Scientist: Let's go through a 66-residue minibinder against a transposase DDE domain-containing protein from the PVC group of bacteria. Here are the two chains.
Target: MLPTRPRCFLDVYYTSTIKEKDSSMGNPILKRNALVKKLGQCSEFVRGSISSVCATCNRAHCICKRKPSRRAYRLTYKDSQQKTRIVYVPRSRLPRIRKMIANYARLRKLIEQLVETNIEVFKEEARR
Starting binder: GSAAMDRLYRLQARLLNRAFHIDSEEEVMRMLRRNLRRLRRQGASEEMIINFMAFMEAVREMFEDD
How does the starting design sit?

Colleague: Helices 1 and 3 carry the interface. On helix 1, Y9 packs on target I86, Q12 on Y88 and L16 on A55, while the Y9 and N17 side chains hydrogen-bond to the backbone of I86 and T56. On helix 3, E47 pairs with target R85, N51 bonds to the backbone of I86, F55 and A58 pack on Y88, and E57 pairs with R93. E61 reaches P90, R91 and S92, and M62 and F63 cover A72 and R70. All of this, and every effect on binding we discuss, is a computed estimate, not a laboratory result.

Scientist: Step one is E47R. Is the variant better, worse, or the same as the starting design for binding the target?

Colleague: Much worse, by prediction. E47 sits on helix 3 and forms a salt bridge with target R85. With R47, the model finds no dependable placement for the binder, so there are no new contacts to read. A likely reason is charge: arginine would face arginine. The starting design remains the current lead.

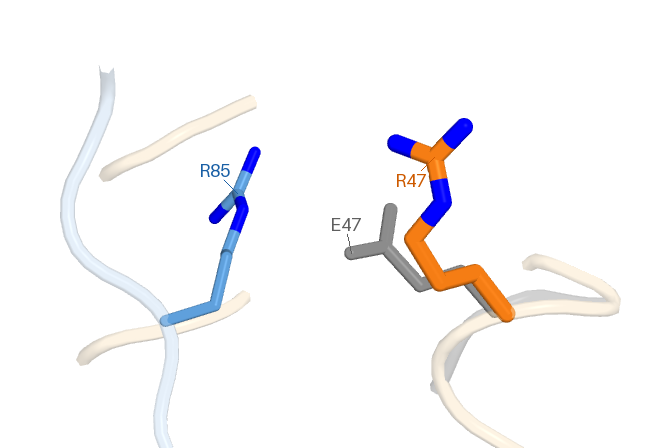
E47R, with the old side chain in gray, the new one in orange and target R85 in blue, laid onto the earlier design's pose. The close-ups each come from a single predicted structure, whose polar contacts are dashed; the discussion ignores those that don't recur across predictions.

Scientist: Next, F20M. Does it leave the binder binding the target better or worse than the current lead?

Colleague: Better, the model predicts. F20, on helix 1, only grazes target T56, K67 and R70. M20 packs on C54, A55, R70 and R71, perhaps because a slim, flexible chain settles there more easily than a ring. Nearby, M62 gains R71, while L16 trades A55 for A72 and N17 loses its bond to T56. F20M is carried forward as the current lead.

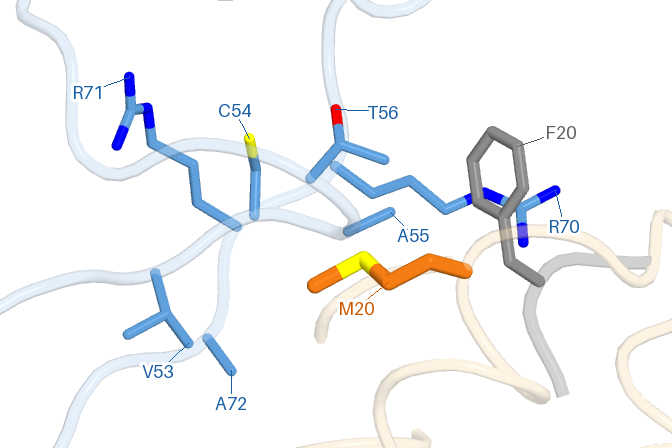
F20M beside target residues C54, A55, R70 and R71.

Scientist: Quick sanity check on M20Y: gain, loss, or wash?

Colleague: A heavy loss, as predicted. Y20 packs on target T56 and hydrogen-bonds to R66, but gives up M20's packing on C54, A55, R70 and R71. M62 also loses R71, though L16 regains A55. The new bond doesn't make up for this, and the rigid ring may again be the problem. The current lead keeps M20.

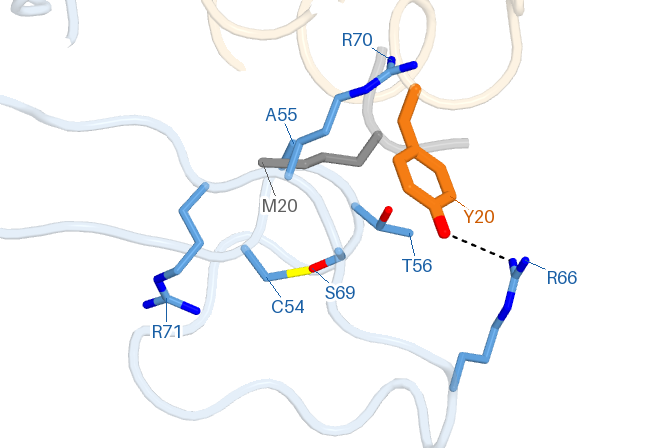
M20Y beside target residues A55, T56, R66 and R70.

Scientist: What would you expect if M20Q were applied to the current lead and tested against the target?

Colleague: Roughly unchanged binding. Q20 packs on target A55 and T56 in place of M20's wider set. N17 recovers its bond to the T56 backbone and M62's backbone bonds to R70, while E47 loses its salt bridge with R85. Glutamine is polar but, like methionine, unbranched and flexible, so shape may matter more here than greasiness. The current lead stays as it was.

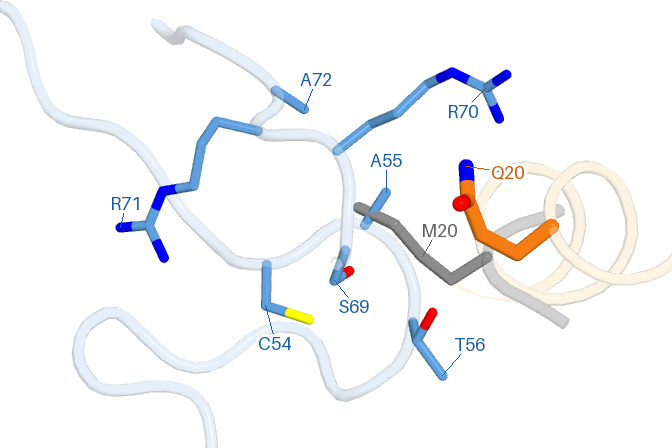
M20Q beside target residues A55, T56, R70 and R71.

Scientist: Is the N51E variant better, worse, or the same as the current lead?

Colleague: Worse, according to the prediction. N51, mid-helix 3, uses its side chain to hydrogen-bond to the backbone of target I86. E51 loses that and instead pairs with R85 and packs on V87. Elsewhere, A58 loses Y88 and M62 loses R71, though N17 regains T56. Opposite charges should suit R85, so the likelier cost is the lost bond to I86. N51 stays in the current lead.

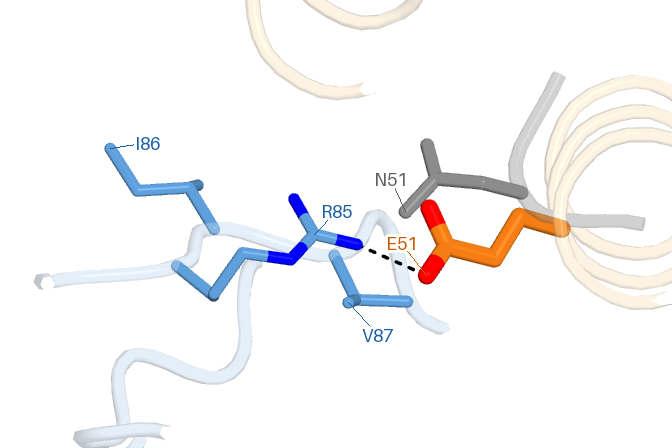
N51E beside target residues R85, I86 and V87.

Scientist: On to F55I. Would it bind the target better or worse than the current lead?

Colleague: Far worse, in the model's estimate. F55 is on helix 3 and packs on target Y88. With I55, the predicted complex no longer settles into a trustworthy arrangement. Isoleucine is still hydrophobic but has no aromatic ring to set against the tyrosine, which may be what's missing. The mutation is dropped.

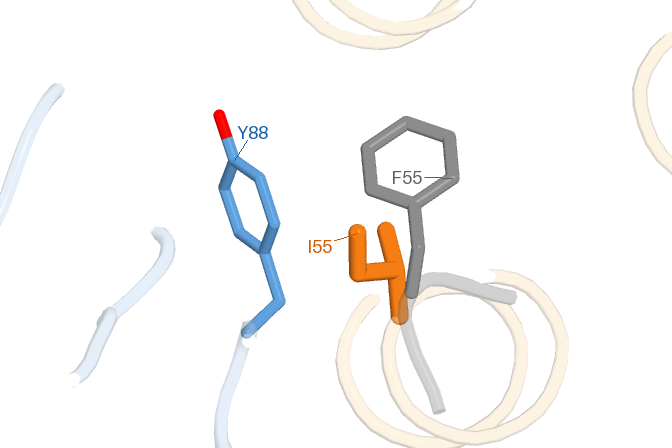
F55I beside target Y88, laid onto the earlier design's pose.

Scientist: E61P, then: gain, loss, or wash?

Colleague: A wash, by prediction, and the contacts don't explain why. E61, near the end of helix 3, packs on target P90 and its side chain hydrogen-bonds to S92 and to the backbone of R91 and S92. P61 just brushes P90. F63 also loses R70 and M62 loses R71; N17 regains T56 and A58 gains V89, which may or may not offset the damage. The current lead keeps E61.

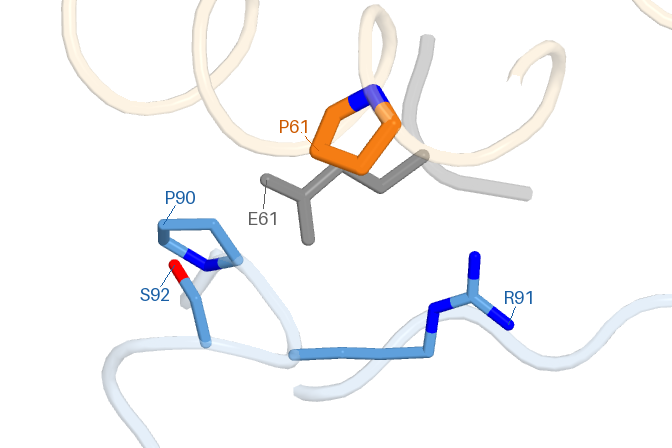
E61P beside target residues P90, R91 and S92.

Scientist: What would you expect from F55N in the current lead?

Colleague: Much weaker binding, probably. This is the same helix 3 position that packs on target Y88, and N55 leaves the model without a reliable pose. Asparagine is small and polar, a poor substitute for a large aromatic surface. F55 stays.

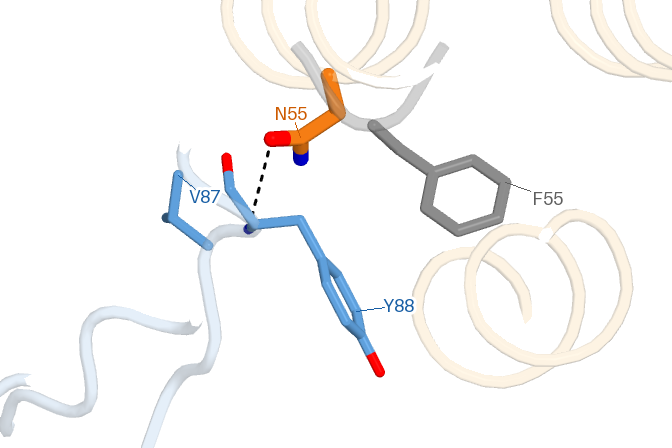
F55N beside target residues V87 and Y88.

Scientist: And F55K: better, worse, or the same?

Colleague: Far worse, again as a prediction. K55 is long enough, but it swaps the ring that covers target Y88 for a charged chain, and once more no convincing pose emerges. A positive charge may also sit badly on a target surface already rich in arginine and lysine. The current lead is unchanged.

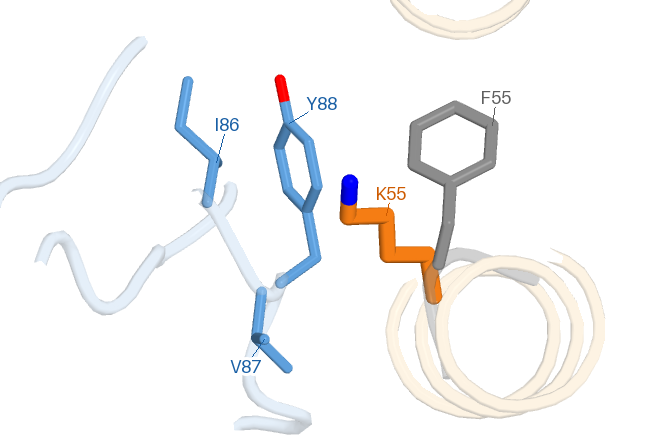
F55K beside target residues I86, V87 and Y88, laid onto the earlier design's pose.

Scientist: Does A58V leave the binder better or worse off against the target than the current lead?

Colleague: Neither; predicted binding looks about equal. A58, on helix 3, packs on target Y88 and P90. V58 keeps both and adds V89, as a slightly larger hydrophobic side chain might. Meanwhile F63 loses R70 and M62 loses R71, while N17 regains T56, so the small local gain may simply be balanced elsewhere. A58 is kept.

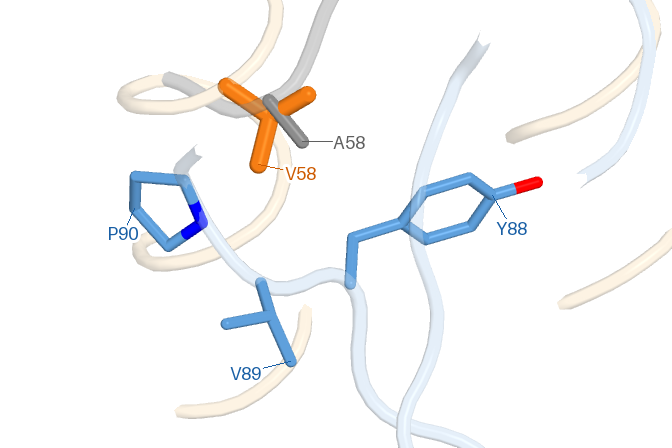
A58V beside target residues Y88, V89 and P90.

Scientist: I50E: gain, loss, or wash?

Colleague: A predicted wash. Position 50 is on helix 3, but neither I50 nor E50 holds any steady contact with the target. With nothing touching, even a change from greasy to charged has little to act on at the interface. The current lead keeps I50.

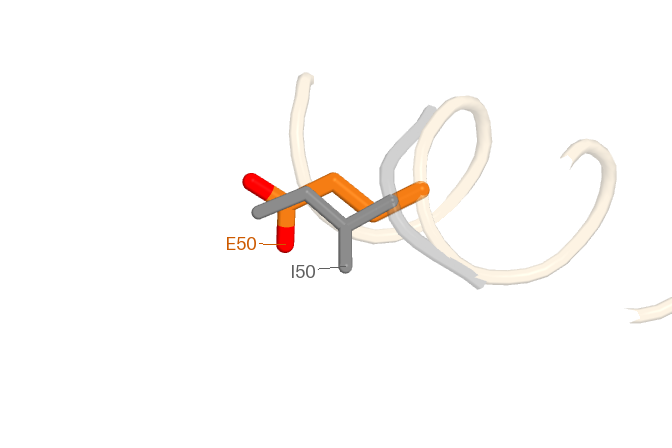
I50E, with no target residue close enough to be drawn.

Scientist: What would you expect if M62A were applied to the current lead?

Colleague: Weaker binding, likely. M62, near the end of helix 3, packs on target R71 and A72. A62 is left with only a light touch on R70 and R71. The simplest inference is size: alanine is too short to fill the space methionine covers. M62 stays in the current lead.

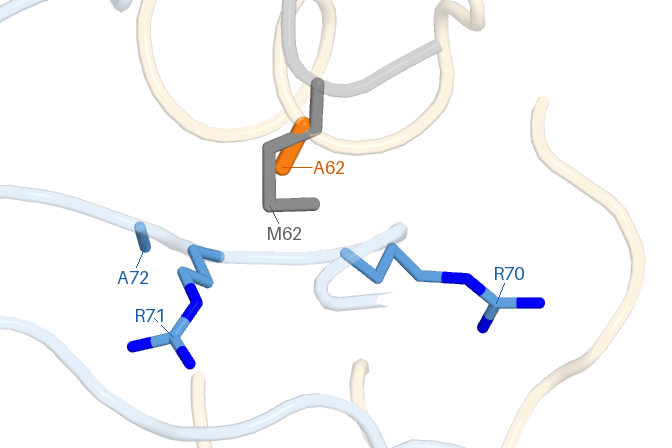
M62A beside target residues R70, R71 and A72.

Scientist: Is S2D better, worse, or the same as the current lead?

Colleague: About the same, in the prediction. S2, at the start of helix 1, packs on target K83. D2 keeps that packing and adds a salt bridge to K83, and D65's backbone picks up a bond to R91. The charges match, yet the extra pairing brings no clear benefit, perhaps because it lies at the edge of the interface. S2 is kept.

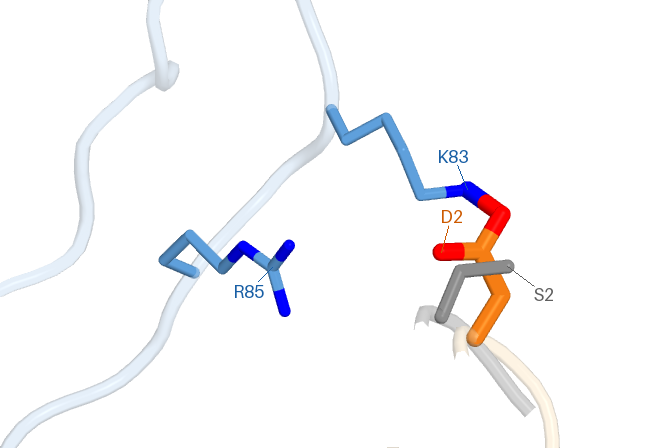
S2D beside target residues K83 and R85.

Scientist: Now A54L. Better or worse than the current lead?

Colleague: Better, the model predicts. A54, on helix 3, barely reaches target Y88 and P90, whereas L54 packs firmly on P90, as a larger hydrophobic side chain plausibly would. N17 regains its T56 bond and E61's backbone gains one to R91. Against that, E47 loses its salt bridge with R85 and A58 loses Y88. The current lead now carries both M20 and L54.

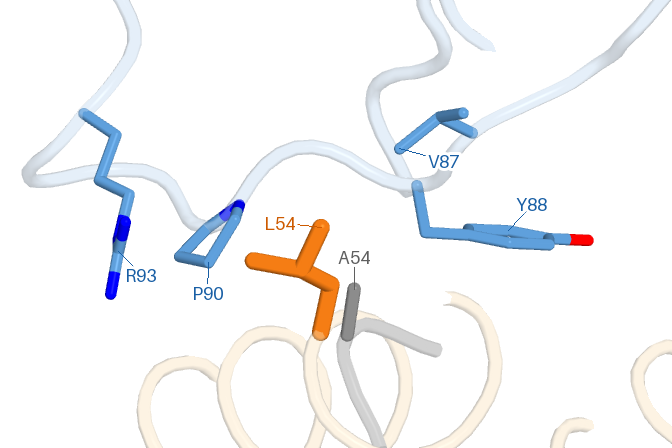
A54L beside target residues Y88, P90 and R93.

Scientist: Back to position 61 with E61I: gain, loss, or wash?

Colleague: A large predicted loss. In this lead, E61 packs on target P90 and bonds to R91 and S92 through both side chain and backbone. I61 can't form the side-chain bonds, and no credible pose is found. Lost bonds can't be the whole story, though, since E61P gave them up at no clear cost, albeit before L54 was in place. E61 stays.

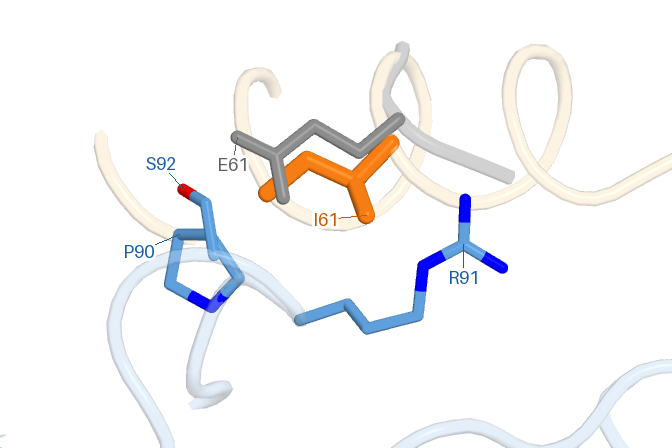
E61I beside target residues P90, R91 and S92, laid onto the earlier design's pose.

Scientist: What would you expect from E61W?

Colleague: Much weaker binding, probably. W61 packs on target S92 and still hydrogen-bonds to it, but loses P90 and the other bonds to R91 and S92. E47 regains R85 and L54 reaches R93, without rescuing the design. Tryptophan's bulk may be hard to fit here, but that's a guess. The current lead is unchanged.

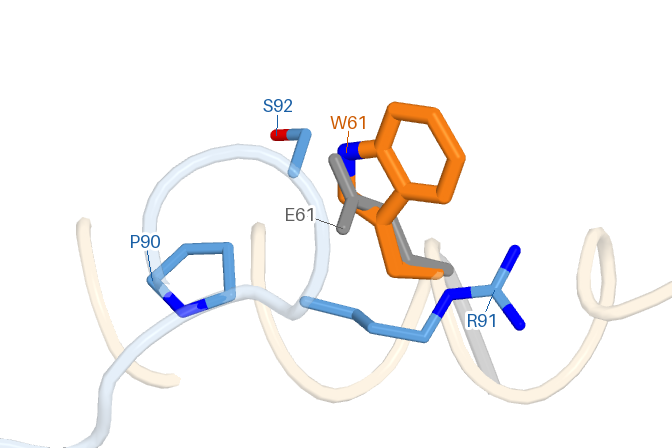
E61W beside target residues P90, R91 and S92.

Scientist: Is M20F, now with L54 present, better, worse, or the same?

Colleague: Far worse, by prediction. M20 packs on target A55, T56 and R70; F20 keeps A55 and R70 but drops T56, and M62 loses A55. Those losses look modest for so large an effect, so the contacts explain only part of it. It does agree with the earlier steps in disfavoring a ring here. M20 is kept.

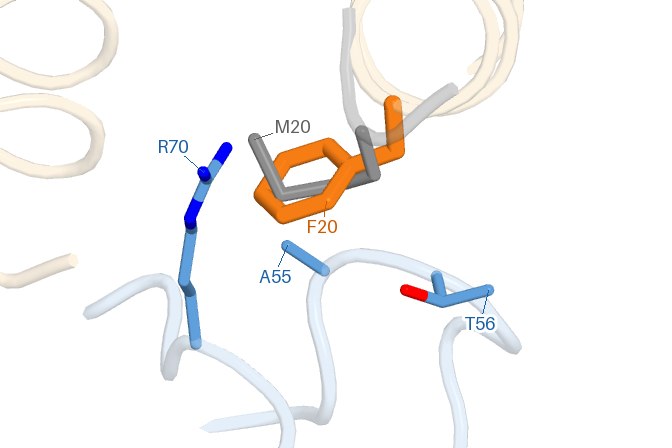
M20F beside target residues A55, T56 and R70.

Scientist: Last, F63Y. Better or worse than the current lead?

Colleague: Neither, as far as the model can tell. F63, near the end of helix 3, packs on target R70, and so does Y63. Both are aromatic and similar in size, so the added hydroxyl seems to change little. F63 stays.

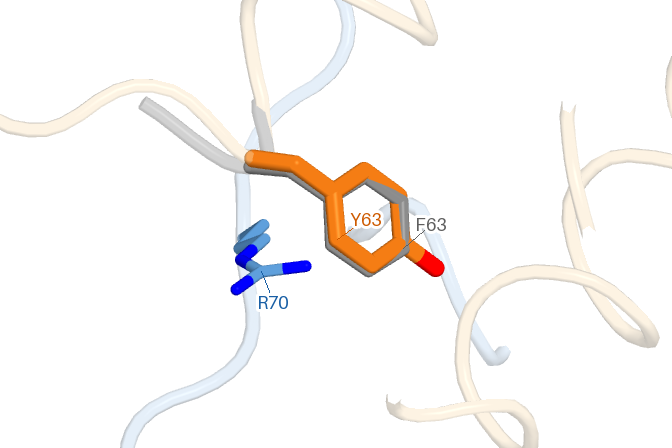
F63Y beside target R70.

Scientist: So where does that leave us?

Colleague: With the starting design plus F20M/A54L, predicted to bind far better than the start.
Final binder: GSAAMDRLYRLQARLLNRAMHIDSEEEVMRMLRRNLRRLRRQGASEEMIINFMLFMEAVREMFEDD

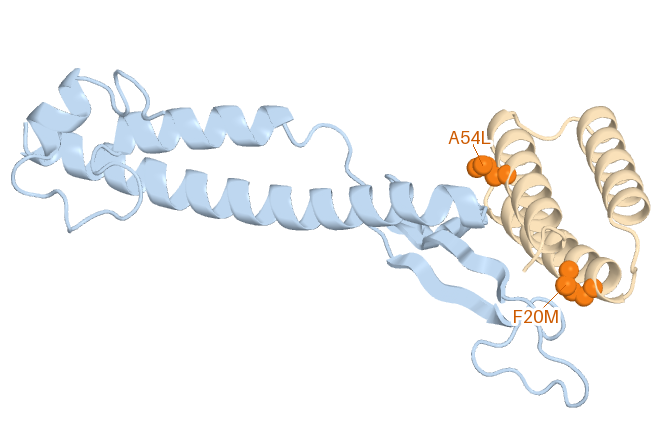
The whole final complex, target in pale blue and binder in pale orange, with the side chains that differ from the start as orange spheres.

Scientist: What does this target want from a binder?

Colleague: The predictions favor two helices laid along the target's 84–93 stretch and the patch around A55 and R70. Position 55 needs phenylalanine against Y88; isoleucine, asparagine and lysine all fail badly, and other aromatics are untried. Position 20 wants a slim, flexible chain, methionine or glutamine, not a ring. Position 54 gains from leucine over P90, and 62 needs more length than alanine offers. At 51, keep asparagine for its bond to I86's backbone.

Around R85, avoid positive charge at 47. The E47 salt bridge itself seems dispensable, since it is absent in the final model. Position 61 is less clear: glutamate is the safe choice, isoleucine and tryptophan look harmful, and proline was tolerated only in the earlier lead. Positions 2, 50, 58 and 63 accepted the single changes tried, with no predicted gain. The wider lesson is that a new contact, even a salt bridge, doesn't guarantee better predicted binding; what it replaces matters too.